Nanobody designs against a Chryseotalea sanaruensis T9SS domain protein

The target was the T9SS C-terminal target domain-containing protein from Chryseotalea sanaruensis.

Target sequence: MTNARSLQITPDCDQFNVKVTVDQNNKVVLEVTGLKGKQLLHLVGNKGFAKQNISEEELNNLGKGSYVLIVIDQKGSENFCQKHVDFTIN

Starting nanobody, numbered sequentially along the chain: QVQLVESGGGLVQSGDSLRLSCTASGRISDDFTLGWYRQAPGKRRELVADIFIGGLTLYADSVKGRFTISRDNTKDTVYLQMNSLKPEDTAVYYCNAWNRNTGVNYWGKGTQVTVSS

Modelled complex:
Amino acid sequence: MTNARSLQITPDCDQFNVKVTVDQNNKVVLEVTGLKGKQLLHLVGNKGFAKQNISEEELNNLGKGSYVLIVIDQKGSENFCQKHVDFTIN
Amino acid sequence: QVQLVESGGGLVQSGDSLRLSCTASGRISDDFTLGWYRQAPGKRRELVADIFIGGLTLYADSVKGRFTISRDNTKDTVYLQMNSLKPEDTAVYYCNAWNRNTGVNYWGKGTQVTVSS
Repeated sequence: MTNARSLQITPDCDQFNVKVTVDQNNKVVLEVTGLKGKQLLHLVGNKGFAKQNISEEELNNLGKGSYVLIVIDQKGSENFCQKHVDFTIN
Repeated sequence: QVQLVESGGGLVQSGDSLRLSCTASGRISDDFTLGWYRQAPGKRRELVADIFIGGLTLYADSVKGRFTISRDNTKDTVYLQMNSLKPEDTAVYYCNAWNRNTGVNYWGKGTQVTVSS
């Protein structure tokens, strides 16, 4: 029989929600609800852009391109909830 | 269900290389972001590298230029090539698969990497 760790309960991430909108002035608005721990942001874009621990301020200094924002709720030393959100700067 | 099994960890000297492998028991589709995370004693689990659909990669600043993530979907396997290892890289390394369609994370049980000075 497997031990308790091989049957690890996936953290309940249903209340962790992320929305990104980009307005007509290319302002990126990040809305995060249900955050229980430390928020971490990582960004990957086309043309090789990648940055760990990006700030919300940095989201508003992006060049034209397509991006994936990785938003993590780190709710403890071993617990992650994460969502990936695509957006485009035109 | 996807089960992930890591291998390739061990005890090495500063400056050495290791290659970690993580094999999925279920099919890894193009819908998965695959990654490596690590947890050192007394620290939170942190991202080491992700590889996305289309081959885009993200690396922690502390490993850029030394570590390379790759995937082979024909073998349902993700790799982490670790070069120029430092004592600061000592950690349990975990494989991660994140399903974009369901939002579910799958984690391996981890493999220990220890780098002596």

All structures and binding outcomes here are computer predictions, not measurements.

1. With D50->Y and L56->M, both in CDR2, the nanobody was predicted to bind more tightly. The starting sequence had no reliable placement on the target, but now Y50 lay against target I70 and H84, and M56 against target V44, G45 and N46. An aromatic ring probably suited the surface around I70 better than a carboxylate, though the two swaps could not be credited separately. This design became the baseline.

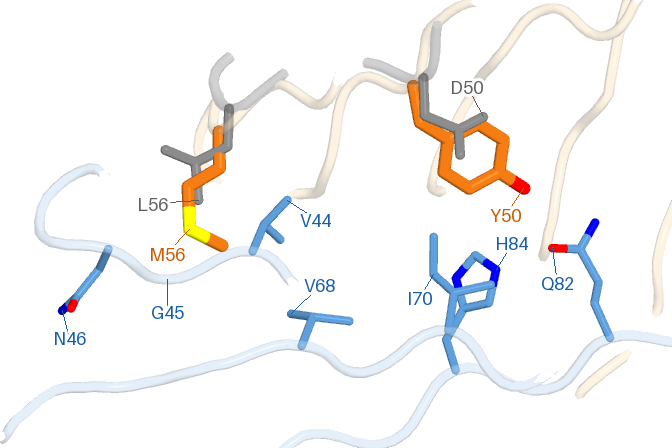
D50->Y and L56->M near target V44, N46, I70 and H84, with old side chains in gray, new ones in orange and target residues in blue. The close-ups each come from a single predicted structure, whose polar contacts are dashed; the discussion ignores those that don't recur across predictions.

2. Combining M56->G in CDR2 with R100->N in CDR3 made predicted binding far weaker, and no dependable pose remained. Glycine had no side chain to replace the methionine against target V44, G45 and N46, while neutral asparagine could not keep the arginine's salt bridge to target D86. Either loss could have contributed.

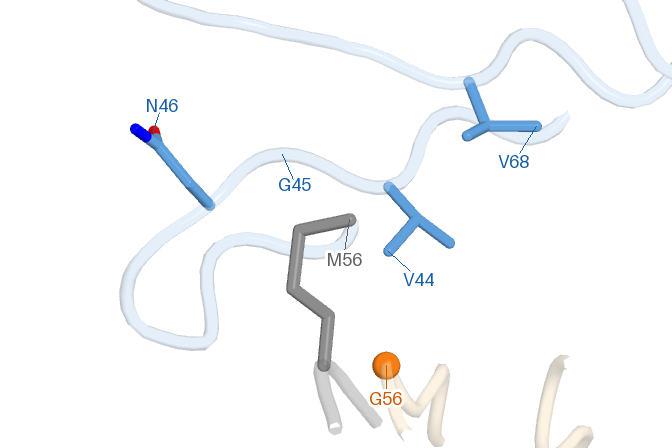
M56->G beside target V44, G45, N46 and V68.

3. The pair L58->I in CDR2 and N105->L in CDR3 underperformed badly in silico, leaving the docking uncertain. In the baseline, L58 rested on target H42, V44, A50 and K51, and N105 hydrogen-bonded to target Q82, including its backbone. A leucine side chain cannot make such bonds, and isoleucine, branching closer to the main chain, may have fitted poorly at 58.

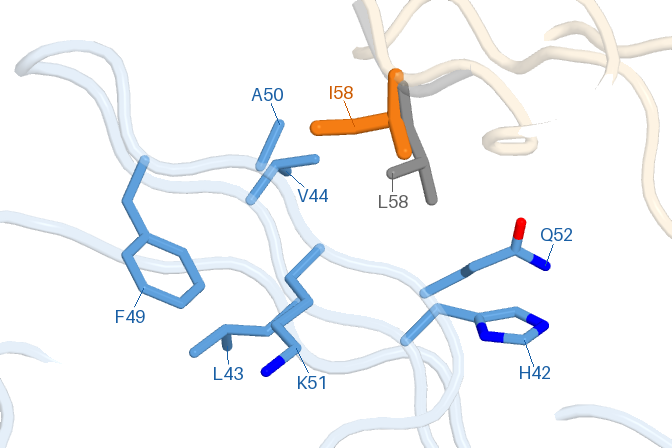
L58->I overlaid on the earlier pose, near target H42, V44, A50 and K51.

4. F52->M, in CDR2, left predicted binding essentially unchanged. The phenylalanine had covered a hydrophobic patch on the target's strands, formed by V44, V68 and I70. Methionine kept V44 and I70 but let go of V68, and binder R44 lost its contact with target S77. A flexible nonpolar chain could apparently stand in for the ring, but with no gain the baseline kept F52.

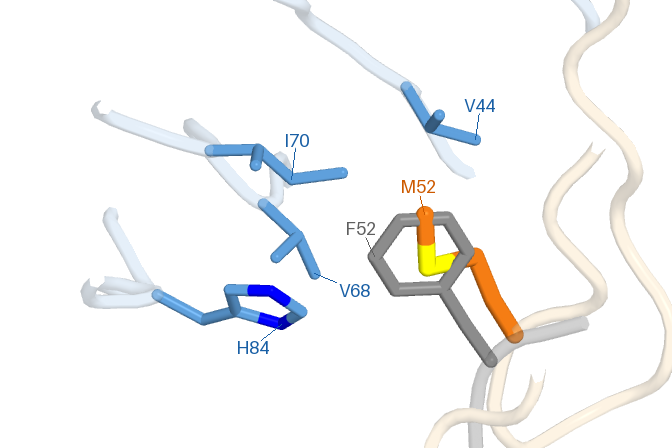
F52->M beside target V44, V68 and I70.

5. Together, F52->I and R100->M were predicted to destabilize the complex severely, and the nanobody had no settled position. Methionine kept much of arginine's length but lacked the charge to pair with target D86. Isoleucine was still nonpolar, but may have been the wrong shape to span target V44, V68 and I70 as F52 had.

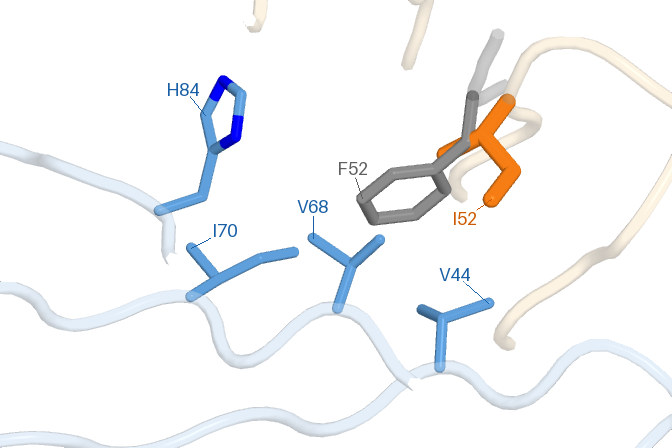
F52->I near target V44, V68 and I70.

6. The single swap F52->Y was predicted to bind more weakly. Tyrosine held on to target V68 but lost V44 and I70. Binder T33 also came off target H84, and binder R45 lost a backbone hydrogen bond to target Q74. The added hydroxyl was probably too polar or too bulky for this patch, and may have nudged the rest of the interface.

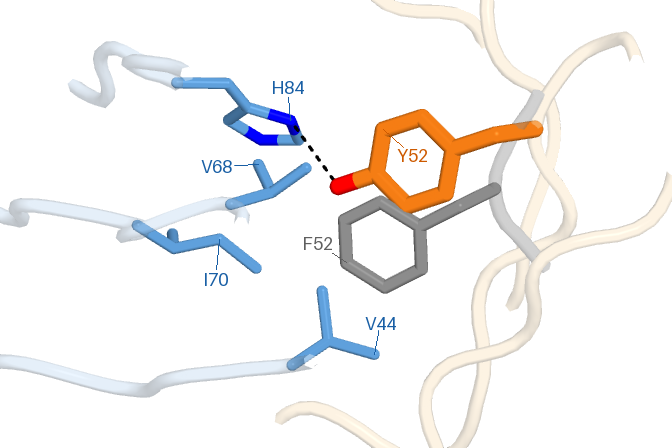
F52->Y with target V44, V68, I70 and H84.

7. In CDR3, W98->H performed about as well as the baseline in silico. Histidine lay against target K83 and H84 just as tryptophan had, which suggested that a smaller ring was enough here. The swap was not carried forward.

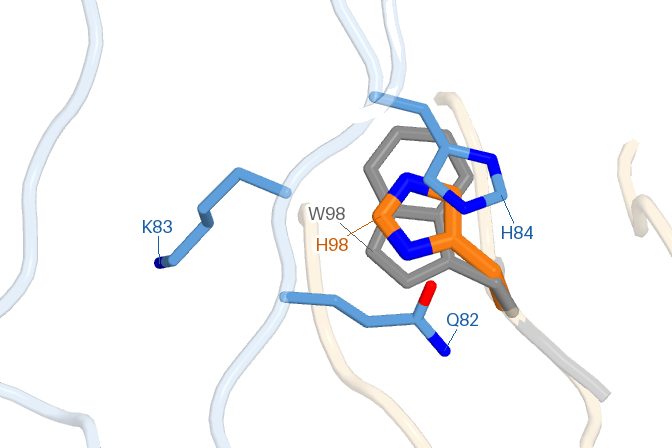
W98->H beside target Q82, K83 and H84.

8. Predicted binding also held level with Y59->H, in CDR2. The tyrosine had only grazed target Q52, and histidine made no lasting contact, so this side chain seemed to contribute little. The baseline retained Y59.

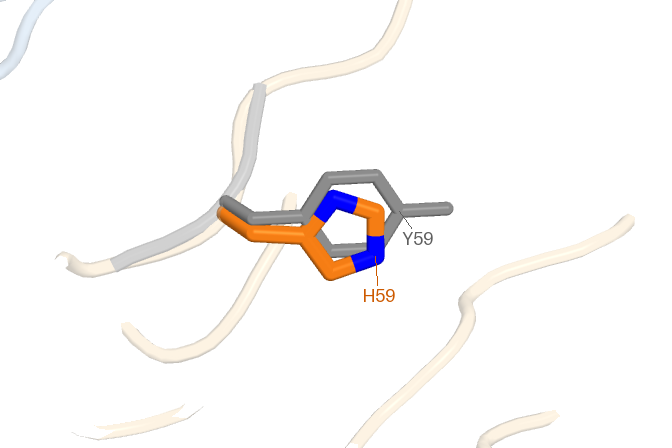
Y59->H, with no target residue near enough to be drawn.

9. A design carrying F52->I and L58->Y was predicted to bind far more weakly and had no convincing pose. Both original CDR2 residues had leaned on target V44, with F52 extending to target V68 and I70, and L58 to target H42, A50 and K51. Changing both shapes at once may have spoiled that fit. Isoleucine at 52 had again been paired with another swap, so its own effect stayed unknown.

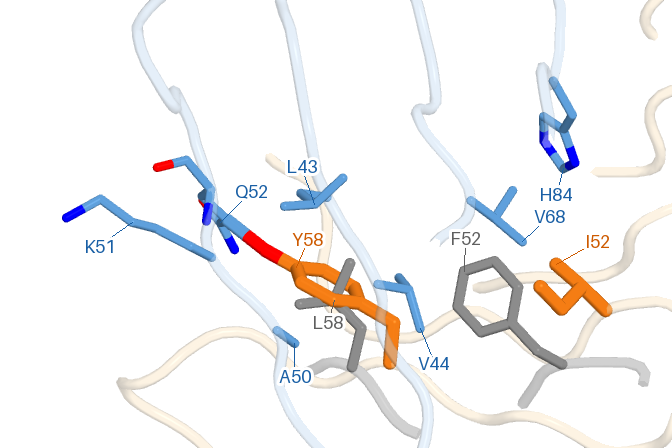
F52->I and L58->Y near target V44, A50, K51 and V68.

10. W98->K on its own was predicted to destabilize the complex greatly, with no reliable docking left. The tryptophan had rested on target K83 and H84. Since histidine had been tolerated, smaller size was an unlikely explanation. More probably the site needed a flat ring, or a positive charge was unwelcome beside target K83.

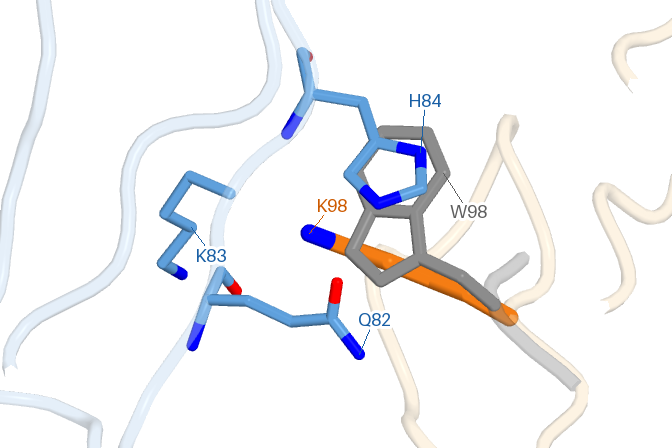
W98->K overlaid on the earlier pose, beside target Q82, K83 and H84.

11. Reverting Y50->D while introducing W98->E gave much weaker predicted binding and an unresolved pose. Carboxylates replaced two rings, Y50 against target I70 and H84, and W98 against target K83 and H84. Any attraction between the glutamate and target K83 was apparently too little to offset the combined loss of packing.

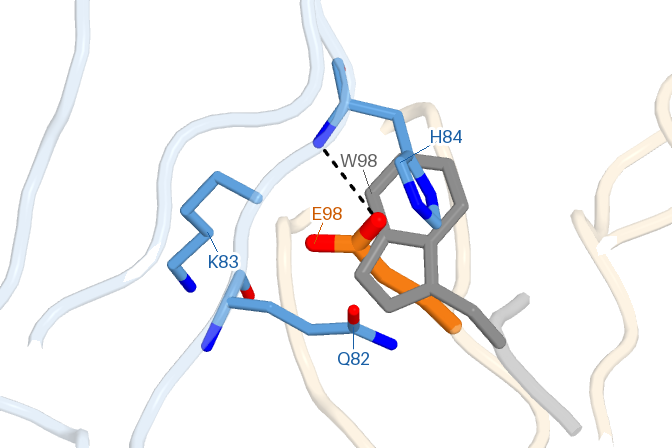
W98->E near target Q82, K83 and H84.

12. With F52->W and L58->Q, the design fell far short of the baseline in silico and could not be placed with confidence. Tryptophan may have crowded target V44, V68 and I70, where phenylalanine had fitted. Glutamine brought a polar amide to leucine's place against target H42, V44, A50 and K51. Their separate costs could not be told apart.

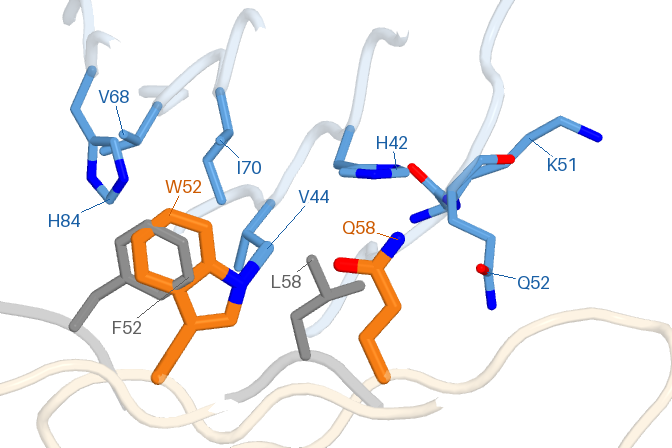
F52->W and L58->Q among target H42, V44, K51, V68 and I70.

13. Predicted binding was weaker for the neighbouring swaps L58->I and Y59->D, and the pose again became uncertain. Y59 had scarcely reached target Q52, whereas L58 was well seated on target H42, V44, A50 and K51. That, together with design 3, cast suspicion on the isoleucine, although the new negative charge at 59 could also have mattered.

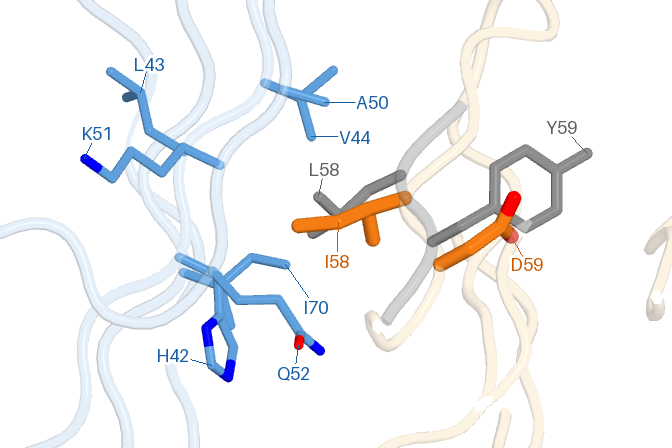
L58->I and Y59->D near target H42, V44, A50, K51 and Q52.

14. Made alone, R100->N underperformed in silico. The salt bridge to target D86 disappeared, and asparagine only brushed target H84. Binder W98 gained a hydrogen bond to H84, and a backbone hydrogen bond with target Q52 passed from binder D61 to binder L47, but these did not make up the difference. The charge pair therefore seemed useful. The drop was smaller than in design 2, implying that M56->G had added to the damage there.

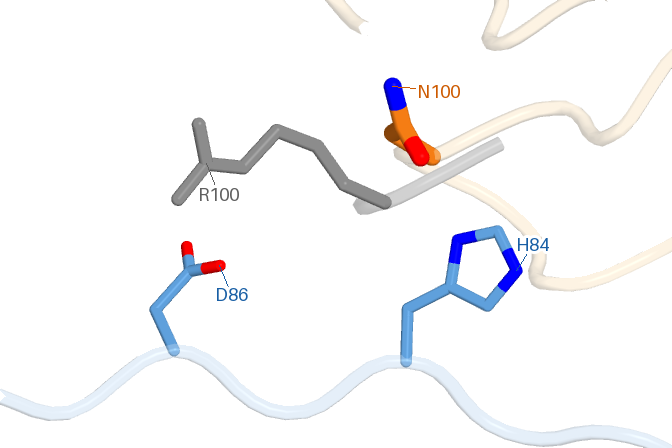
R100->N beside target H84 and D86.

15. F52->L in CDR2, with Y106->G in CDR3, was predicted to bind far more tightly. Leucine covered target V44, V68 and I70, as phenylalanine had. Y106 had made no consistent contact, and glycine only just reached target L7. The pose shifted, however, and binder R45 now lay against target S77 and E78, forming a salt bridge with E78. Binder Q39 and R45 gave up hydrogen bonds to the backbone of target S77, and binder R44 left that residue. Trimming the two aromatic side chains may have let the nanobody settle differently, but neither swap was tested alone. Both entered the new baseline.

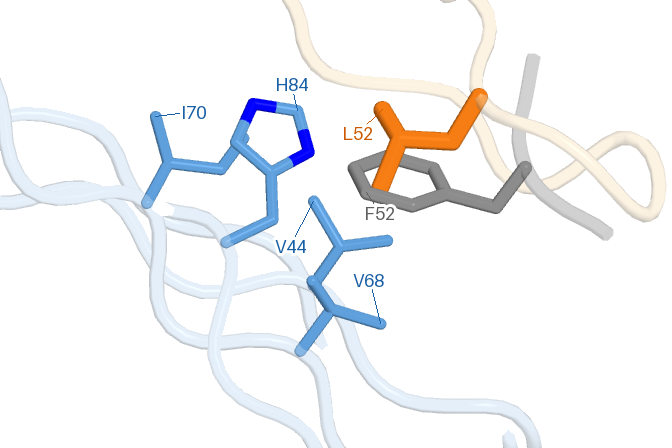
F52->L beside target V44, V68, I70 and H84.

16. On that background, W98->F outperformed the baseline in silico. Tryptophan had been lying against target Q82, K83 and H84. Phenylalanine kept Q82 and H84 but not K83, and binder D61 lost its packing on target Q52, so the contacts did not explain the gain. A compact nonpolar ring may simply have fitted better. F98 was carried into the baseline.

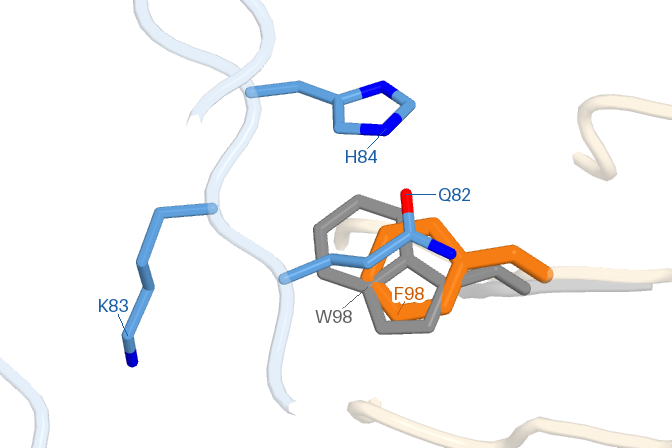
W98->F with target Q82, K83 and H84.

17. Two CDR1 swaps, I28->F and F32->S, made no appreciable difference to predicted binding. F32 had rested on target L7 and I28 had just skimmed it, while neither replacement made a persistent contact. Binder Q1 also lost its hydrogen bond to target S6, and binder V2 its backbone pairing and packing with target L7. These contacts with the target's N-terminal stretch thus appeared dispensable. Neither swap was kept.

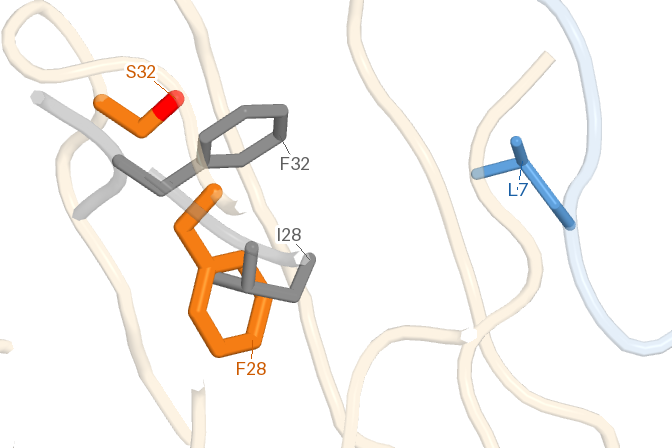
I28->F and F32->S near target L7.

18. Restoring two starting residues, L52->F and M56->L, was predicted to destabilize the complex. In this baseline L52 touched target V44 and V68, whereas phenylalanine touched V44 and I70. Leucine at 56 kept target V44 and N46 but missed G45. Farther away, binder R45 and W107 lost their packing on target E78, and W107 its hydrogen bond to that residue's backbone. L52 and M56 were thus favored as a pair, perhaps because they also positioned the framework.

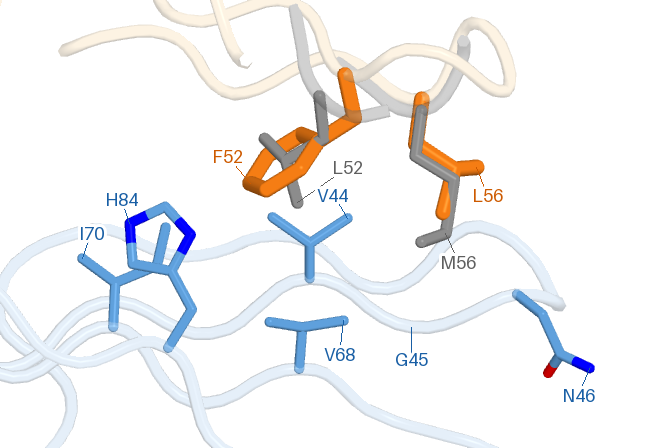
L52->F and M56->L near target V44, G45, N46, V68 and I70.

19. The CDR3 swaps N96->D and G103->I led to far weaker predicted binding, with no trustworthy pose. N96 had only lightly touched target Q82, and G103 target Q8 and I9, so lost contacts hardly accounted for the drop. A new charge at 96, or a bulky branched residue in place of a flexible glycine, may have disturbed the loop's shape.

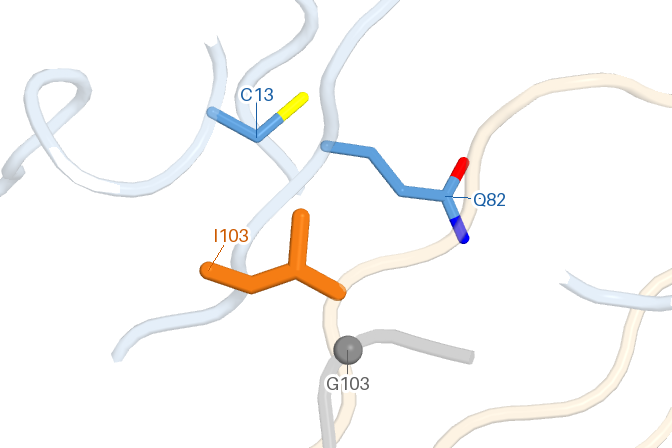
G103->I near target C13 and Q82.

The best overall was design 16, carrying D50->Y, F52->L, L56->M, W98->F and Y106->G. It had a confidently modelled interface and was predicted to bind far more tightly than the starting nanobody.

Final sequence: QVQLVESGGGLVQSGDSLRLSCTASGRISDDFTLGWYRQAPGKRRELVAYILIGGMTLYADSVKGRFTISRDNTKDTVYLQMNSLKPEDTAVYYCNAFNRNTGVNGWGKGTQVTVSS

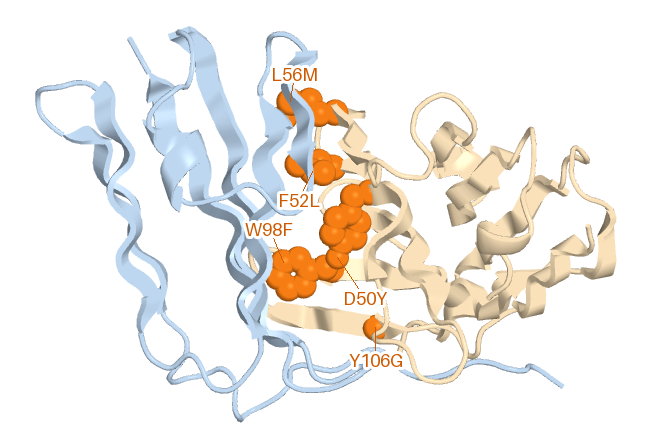
The final complex, with the target in pale blue, the nanobody in pale orange and side chains that differ from the start as orange spheres.

The predictions favored nonpolar CDR2 side chains around target V44, V68 and I70: leucine at binder 52, methionine at 56 and the original leucine at 58. Around target Q82 and H84 they favored rings, with phenylalanine preferred at binder 98 and tyrosine at 50, where it ended up hydrogen-bonding to Q82. Target D86 was best served by a positive partner, binder R100. The framework completed the modelled interface, with binder R45 and W107 on target E78, and binder Y37 and W107 on target F80. Glycine at binder 106 accompanied the shift that paired R45 with E78, though its own share was unknown.

The clearest swaps to avoid, each predicted to weaken binding by itself, were tyrosine at binder 52, lysine at 98 and asparagine at 100. Replacing binder L58 or M56, introducing acids at 50, 96 or 98, and adding bulk at 103 were disfavored too, but only in combinations. Binder positions 28, 32 and 59 tolerated some change, while the predictions were most sensitive to close packing on the target's strands and the neighbouring charge pair.